# Reading a nanobody interface, one mutant at a time

The starting design is a 126-residue nanobody set against a cyanophage baseplate Pam3 plug gp18 domain-containing protein from an Acetobacteraceae bacterium. Every structure and every effect on binding here comes from computation, not experiment.

Target: MSEAFLIPISALSDQKFTLEIQNQKLQLHLRQRKYGLYCDLWINDVLRLAGRLCLDRTFLLQDSTRPLQGDFIFIDTQGQEDPDYSALGERFKLYFQSM

Starting nanobody: QVQLVESGGGLVQPGGSLRLSCAASGSISRYTLMGWYRQAPGKQRELVAHILGNTATHYADSVKGRFTISRDNAKNTVYLQMNSLKPEDTAVYYCNEERLLSGSEAPRPREDFTSWGQGTQVTVSS

Predicted structure:
Amino acid sequence: MSEAFLIPISALSDQKFTLEIQNQKLQLHLRQRKYGLYCDLWINDVLRLAGRLCLDRTFLLQDSTRPLQGDFIFIDTQGQEDPDYSALGERFKLYFQSM
Amino acid sequence: QVQLVESGGGLVQPGGSLRLSCAASGSISRYTLMGWYRQAPGKQRELVAHILGNTATHYADSVKGRFTISRDNAKNTVYLQMNSLKPEDTAVYYCNEERLLSGSEAPRPREDFTSWGQGTQVTVSS
């Protein structure tokens, strides 16, 4: 059934990292801006998200998941606030939840 | 609609154990965050533990190592095993269910996507 696992991230205002999930190459770029944390995301070097605002308890890729079977989600472990760079990885955790 | 009913609370001596249950009636989406919160008299409600999927757990620092959250999907039930109980654990314990949102559901408020139980009292006293 559905499984979820933690994506390690750092409390940085700008970070870019590569993941392999379901034999797909992913790259995420998280950047803090004035109005929130934004994500650019590539699957197999094809840009799927450009400047997606990251929201608490809201799936990140939504309709752009293919070929992934699953999606990313931020969870505020201390409240229901949208993620902010200063507490990424501890208060604001990123998960991948498979289908 | 989902209704949540907590059970298993009671009076216990320090060092004791209790197991709380949260039974859900109705249909629960497989993409939900289930959690336990508690509220002591005069204090704000605080997160105790939550579980995403079957195994992605998180615990408040004050309960880590003593409490375990688990989920039985066949019974639509979430458990909180509480060991080594302390007087500081005295509170009303609430189960909640939060539906995870797609982009089309992203507009707030969050209350439309959260269900709470009525709570069960846990008292730790000699």

Numbering runs sequentially along each chain, not by an antibody scheme.

The nanobody's CDR3 lies along a target loop, where its Leu101 forms backbone hydrogen bonds with target Arg57 and Phe59. Nearby, its Leu100 rests on both residues and its Glu98 makes a salt bridge with Arg57. CDR1 reaches target Phe59 and Ile75, while CDR2 covers target Ala4, Thr77 and Tyr95.

All mutations are in the nanobody. Each mutant is built on and compared with the template, the best design so far.

## Mutant 1

Q: With valine in place of Thr55 and proline in place of Leu100, would binding suffer?

A: Yes, predicted binding falls sharply. Position 55 only grazes the target either way. Pro100 keeps leucine's contacts with target Phe59 and Ile73 but loses Arg57, and its ring may constrain the neighbouring backbone.

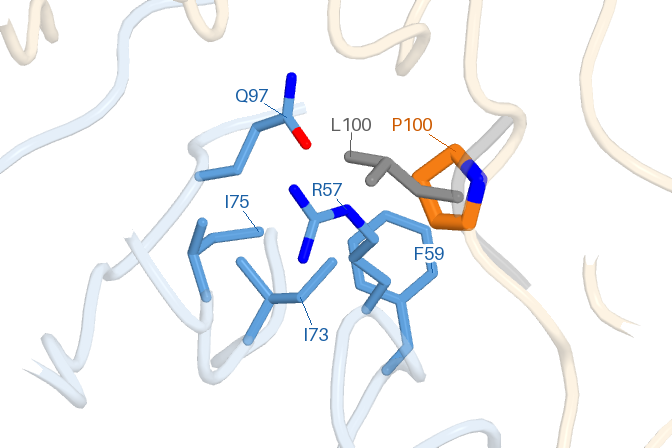
Proline in place of Leu100 near target Arg57, Phe59 and Ile73, with the old side chain gray, the new orange and target residues blue. The close-ups each come from a single predicted structure, whose polar contacts are dashed; the text goes by what most predictions agree on, which may be fewer bonds.

## Mutant 2

Q: What follows from phenylalanine in place of Ala56, asparagine in place of Leu101 and leucine in place of Thr114?

A: Greatly reduced predicted binding. Phe56 trades target Ala4 for Leu6, Asn101 keeps the backbone bonds, and Leu114 loses a marginal contact. These small shifts do not explain the drop.

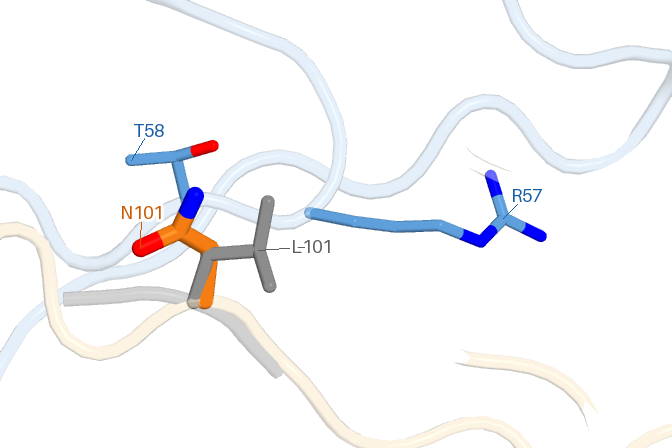
Asparagine in place of Leu101, beside target Arg57 and Thr58.

## Mutant 3

Q: Suppose we put methionine in place of Arg30, threonine in place of Leu52 and tyrosine in place of Glu98. What happens?

A: Predicted binding decreases steeply, and no reliable complex emerges. Leu52's packing on target Ala4 and Tyr95 and Glu98's salt bridge are disturbed together, so the cause is unresolved.

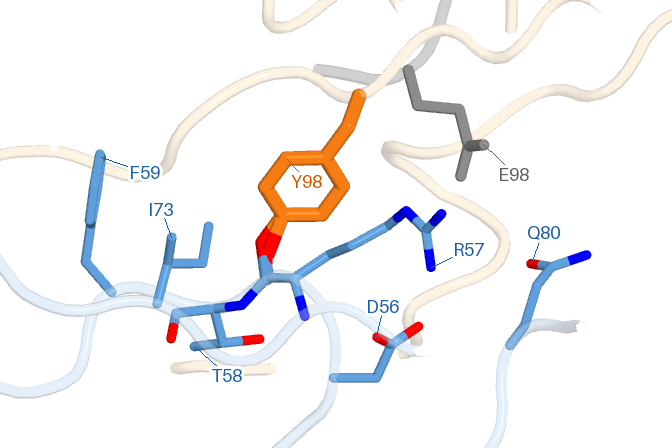
Tyrosine in place of Glu98, with target Arg57 and Gln80.

## Mutant 4

Q: Would glutamine in place of Glu98 and tyrosine in place of Gly103 hurt binding?

A: No, predicted binding improves, and this mutant becomes the template. Gln98 holds target Arg57 by a hydrogen bond instead of a salt bridge. Glycine offered only a backbone bond to target Gln62, whereas Tyr103 lies against Arg52, Leu53, Leu55, Thr58 and Gln62 and hydrogen-bonds to Leu53's backbone. Covering this partly hydrophobic patch plausibly helps, though neither mutation is tested alone.

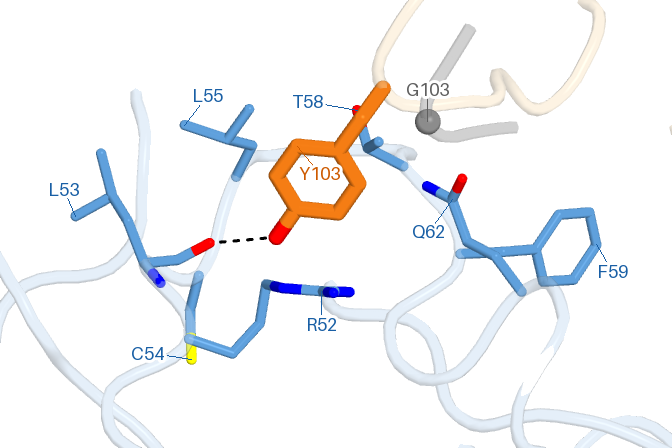
Tyrosine in place of Gly103, among target Arg52, Leu53, Leu55, Thr58 and Gln62.

## Mutant 5

Q: What is the consequence of alanine in place of Ser102 and glycine in place of Arg110?

A: Essentially unaltered predicted binding, so the template stays. Position 102 remains peripheral. Gly110 gives up a salt bridge with target Asp56 but also removes a positive charge near target Arg57. These effects may cancel, or new contacts from the nanobody's Arg30 may compensate.

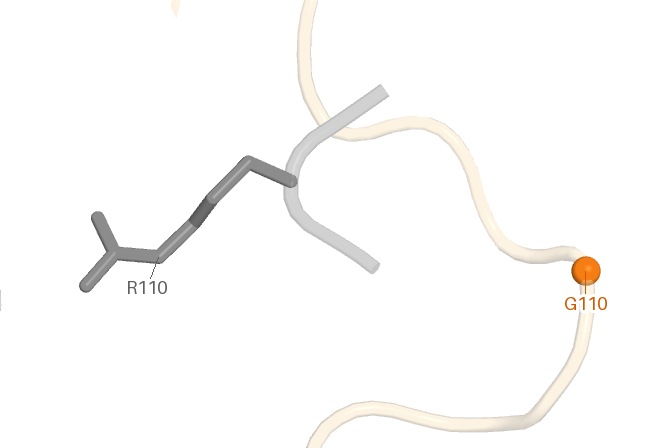
Glycine in place of Arg110, with the old binder laid onto the new pose and no target residue near enough to draw.

## Mutant 6

Q: What happens with methionine in place of both Thr55 and Leu100, and glycine in place of Tyr103?

A: Predicted binding drops a long way. The methionines add contacts with target Glu3 and Ile75, respectively, but Gly103 abandons the patch tyrosine covered, a likely contributor to the loss.

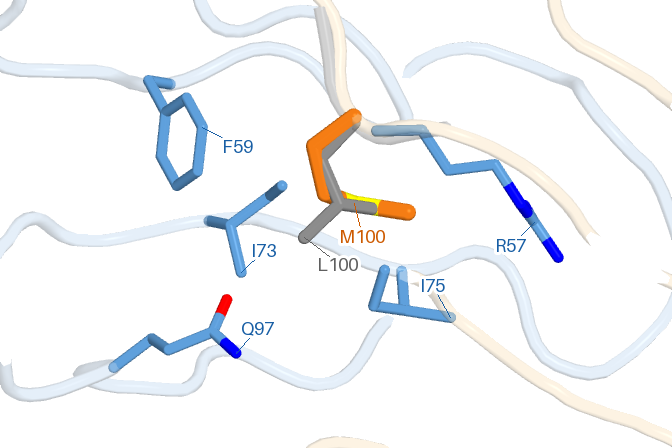
Methionine in place of Leu100, near target Arg57, Phe59, Ile73 and Ile75.

## Mutant 7

Q: With isoleucine in place of Leu100 and phenylalanine in place of Leu101, would binding suffer?

A: Yes, it is predicted to weaken. Ile100 keeps leucine's partners, but Phe101 loses the backbone bond to target Phe59. Even hydrophobic replacements may disturb this pairing if their shapes differ.

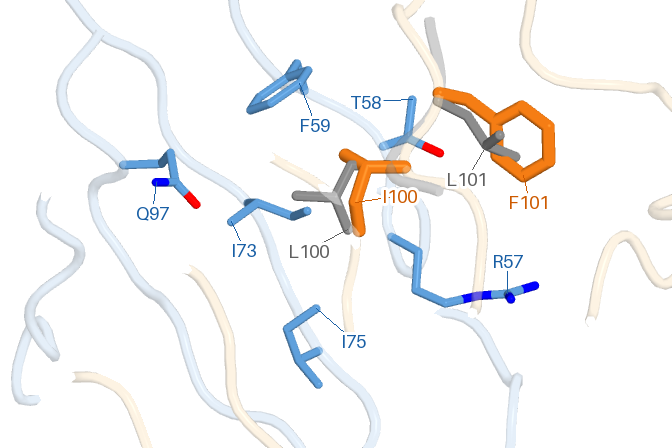
Isoleucine in place of Leu100 and phenylalanine in place of Leu101, along target Arg57, Thr58 and Phe59.

## Mutant 8

Q: What follows from tyrosine in place of Leu100 and aspartate in place of Leu101?

A: Severely reduced predicted binding, without a dependable pose. A bulky ring may crowd leucine's place by target Phe59 and Ile73, and aspartate may be a poor cover for target Thr58.

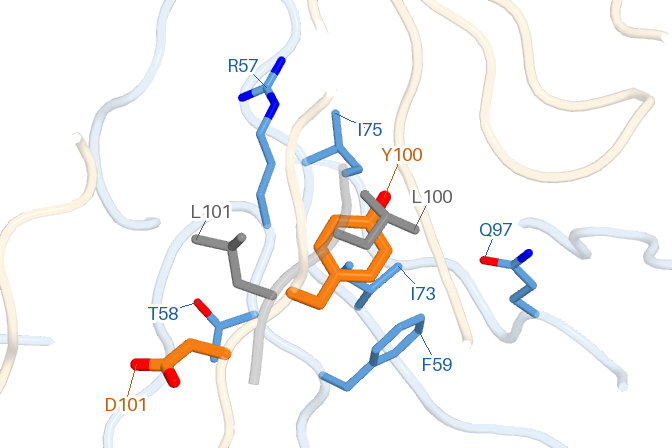
Tyrosine in place of Leu100 and aspartate in place of Leu101, with target Arg57, Thr58, Phe59 and Ile73.

## Mutant 9

Q: Suppose we introduce threonine in place of Asn54 and methionine in place of Tyr103. What happens?

A: Predicted binding stays put, as does the template. Thr54 loses a hydrogen bond to target Ser2. Met103 loses target Arg52 and Leu53 but still covers Leu55, Thr58 and Gln62, suggesting that a long nonpolar chain can stand in for the ring.

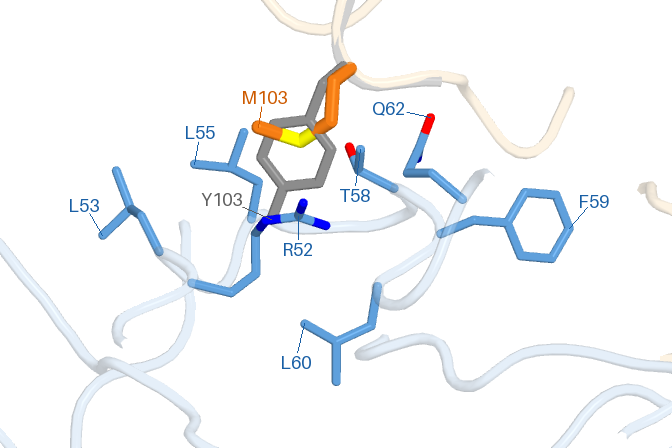
Methionine in place of Tyr103, near target Leu55, Thr58 and Gln62.

## Mutant 10

Q: Would alanine in place of Thr55, tryptophan in place of Leu100 and valine in place of Arg110 hurt binding?

A: Yes, predicted binding suffers badly, and the nanobody finds no convincing placement. Since mutant 5 tolerates losing Arg110 and Thr55 hardly meets the target, suspicion falls on tryptophan's bulk beside target Phe59 and Ile73.

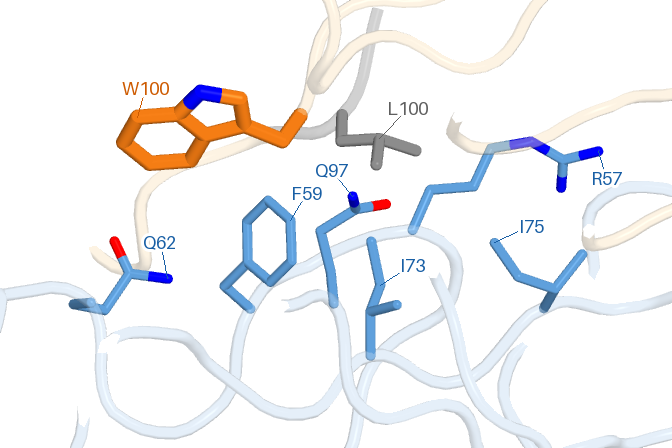
Tryptophan in place of Leu100, with target Arg57, Phe59 and Ile73.

## Mutant 11

Q: What is the consequence of aspartate in place of Leu101 and phenylalanine in place of Tyr103?

A: Reduced predicted binding. Asp101 loses both backbone bonds to the target loop. Phe103, lacking tyrosine's hydroxyl, retains only target Thr58. Methionine manages without that hydroxyl, so the broken pairing seems the likelier cause.

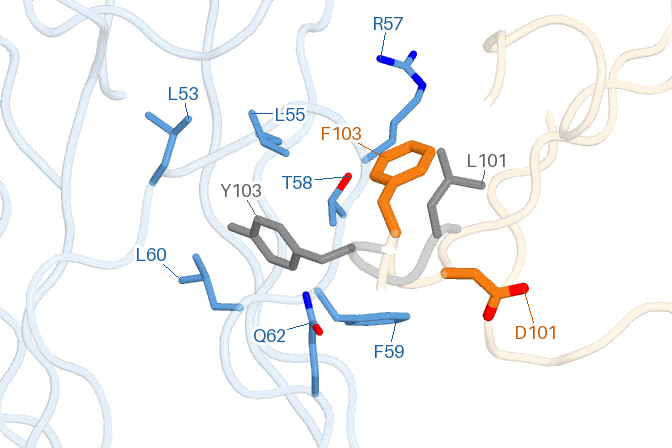
Phenylalanine in place of Tyr103 and aspartate in place of Leu101, near target Leu53, Arg57, Thr58 and Phe59.

## Mutant 12

Q: What happens with threonine in place of Ile28, glycine in place of Asn54 and arginine in place of Ser102?

A: Predicted binding increases, and all three mutations enter the template. Position 28 stays off the interface, and Gly54 gives up the bond to target Ser2. Where serine only skimmed the surface, Arg102 lies along target Gln62 and forms a salt bridge with Asp63. That charge pairing is an appealing explanation, but it is not isolated.

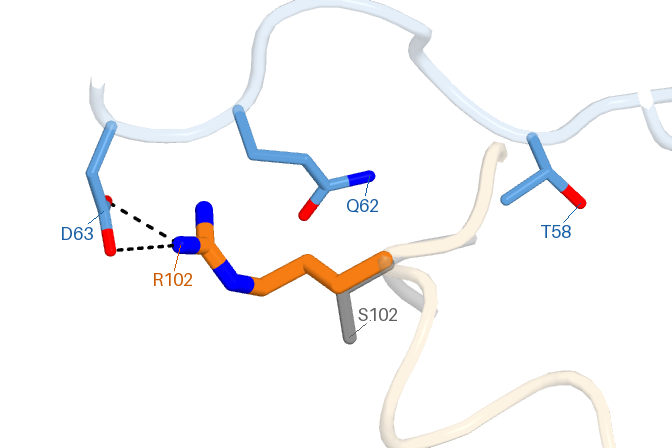
Arginine in place of Ser102, beside target Gln62 and Asp63.

## Mutant 13

Q: With leucine in place of His58 and serine in place of Gln98, would binding suffer?

A: Yes, predicted binding declines. Leu58 keeps target Thr77 and adds Lys93, while the nanobody's His50 shifts from Thr77 to Tyr95. Ser98 still hydrogen-bonds to target Arg57 but seems too short to pack against it. Either change could matter.

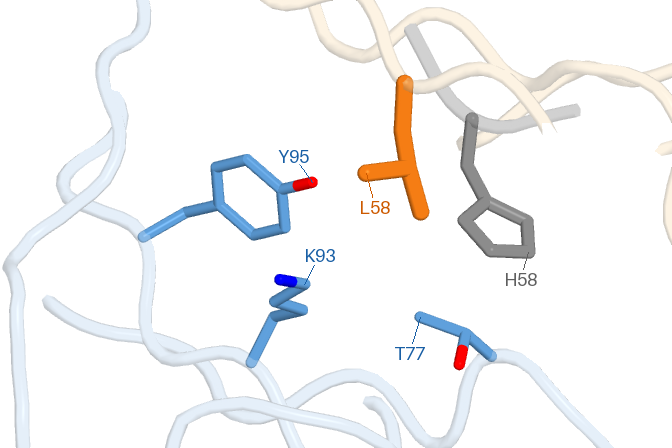
Leucine in place of His58, with target Thr77, Lys93 and Tyr95.

## Mutant 14

Q: What follows from glutamine in place of Leu52 and arginine in place of Tyr103?

A: Much reduced predicted binding, with no trustworthy docking. Two packing residues become more polar: glutamine may sit poorly on target Ala4 and Tyr95, and arginine may be repelled by target Arg52.

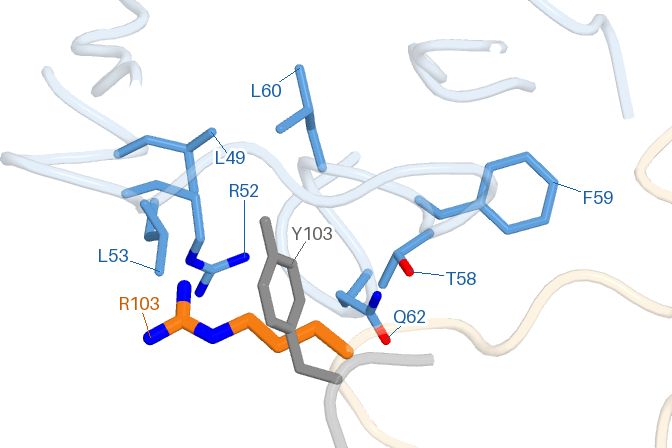
Arginine in place of Tyr103, with the mutant laid onto the earlier design's pose near target Arg52, Leu53 and Gln62.

## Mutant 15

Q: Suppose we put leucine in place of Gly54 and tyrosine in place of Arg102. What happens?

A: Predicted binding barely moves, and the template is kept. Leu54 gains packing on target Met1 and Glu3. Tyr102 loses the salt bridge but rests on target Phe59 and Gln62, so added packing may substitute for charge pairing.

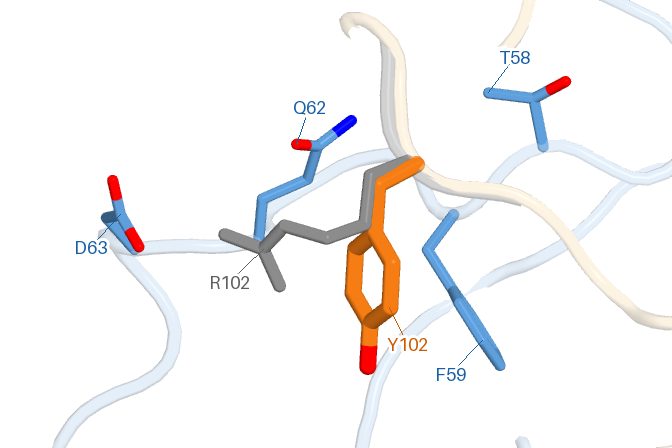
Tyrosine in place of Arg102, near target Phe59, Gln62 and Asp63.

## Mutant 16

Q: Would asparagine in place of Thr55 and serine in place of His58 hurt binding?

A: No, it is predicted to hold steady, leaving the template unchanged. Asn55 gains a hydrogen bond to target Ala4's backbone, and Ser58 still meets target Thr77. Histidine seems dispensable here, which points toward Ser98 in mutant 13.

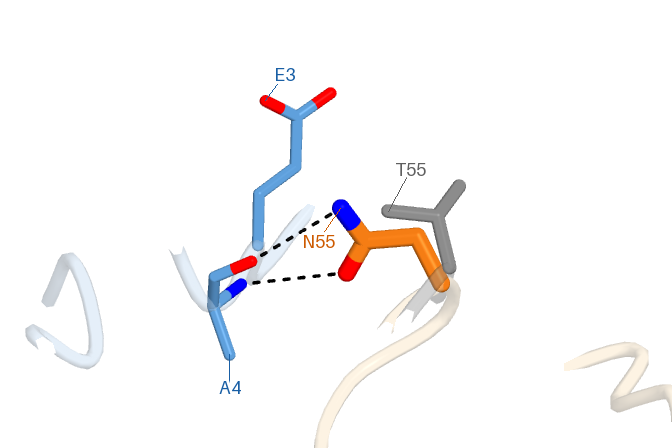
Asparagine in place of Thr55, beside target Glu3 and Ala4.

## Mutant 17

Q: What is the consequence of glutamate in place of both Leu101 and Arg102?

A: Strongly reduced predicted binding. Glu101 keeps the backbone bonds, but Glu102 loses the salt bridge and may be repelled by target Asp63. The nanobody's Tyr103 also loses its bond to target Leu53 and its packing on Leu55.

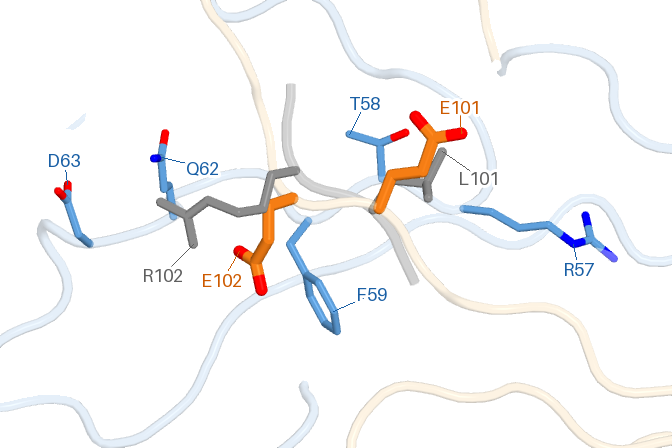
Glutamate in place of Leu101 and Arg102, with target Thr58, Gln62 and Asp63.

## Mutant 18

Q: What happens with asparagine in place of Leu33, isoleucine in place of Leu52 and valine in place of Ala106?

A: Predicted binding decreases greatly. Polar Asn33 loses leucine's packing on hydrophobic target Ile75, a plausible cost. Ile52 keeps target Ala4 and Tyr95 and reaches Ile75, though its branching may fit less well. Val106 loses only faint contacts.

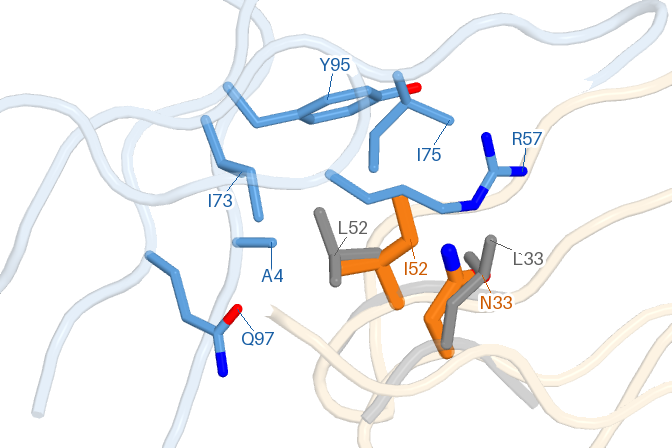
Isoleucine in place of Leu52 and asparagine in place of Leu33, near target Ala4, Ile75 and Tyr95.

## Mutant 19

Q: With lysine in place of Tyr31 and isoleucine in place of Leu101, would binding suffer?

A: Yes, predicted binding falls. Ile101 preserves leucine's contacts. Lys31 keeps target Phe59 but loses Gln97 and Met99, perhaps because a slim chain covers less than a ring.

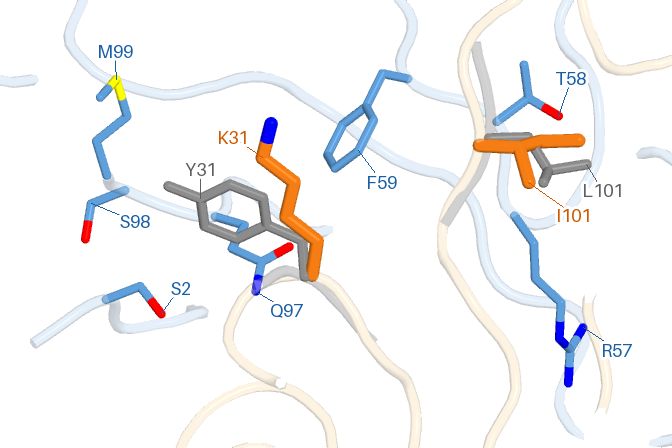
Isoleucine in place of Leu101 and lysine in place of Tyr31, with target Thr58, Phe59, Gln97 and Met99.

## What this target wants

The best design is mutant 12, which carries Thr28, Gly54, Gln98, Arg102 and Tyr103. It is predicted to bind far better than the start, with a confidently modelled interface.

Final nanobody: QVQLVESGGGLVQPGGSLRLSCAASGSTSRYTLMGWYRQAPGKQRELVAHILGGTATHYADSVKGRFTISRDNAKNTVYLQMNSLKPEDTAVYYCNEQRLLRYSEAPRPREDFTSWGQGTQVTVSS

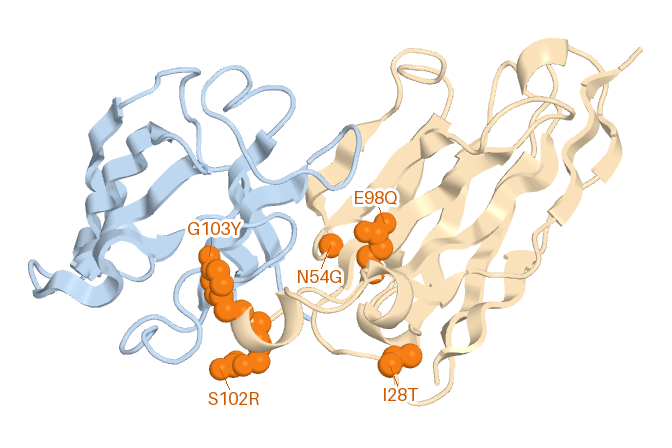
The final complex, with the target pale blue, the binder pale orange and side chains that differ from the start as orange spheres.

The predictions favor a CDR3 whose backbone pairs with target Arg57 and Phe59, with leucines at nanobody positions 100 and 101. Every mutant replacing either leucine fares worse, although always alongside other mutations. They also favor glutamine at 98 against target Arg57, tyrosine or methionine at 103 over target Leu55, Thr58 and Gln62, and arginine or tyrosine at 102 beside target Gln62.

Outside CDR3, they favor keeping the nanobody's Tyr31 on target Phe59, Leu33 on Ile75, and Leu52 and Ala56 on Ala4 and Tyr95. Nanobody positions 54, 55, 58 and 110 look more forgiving.

The computed outcomes argue against proline or large rings at 100, acidic side chains at 101 and 102, glycine or arginine at 103, and polar replacements for the leucines at 33 and 52.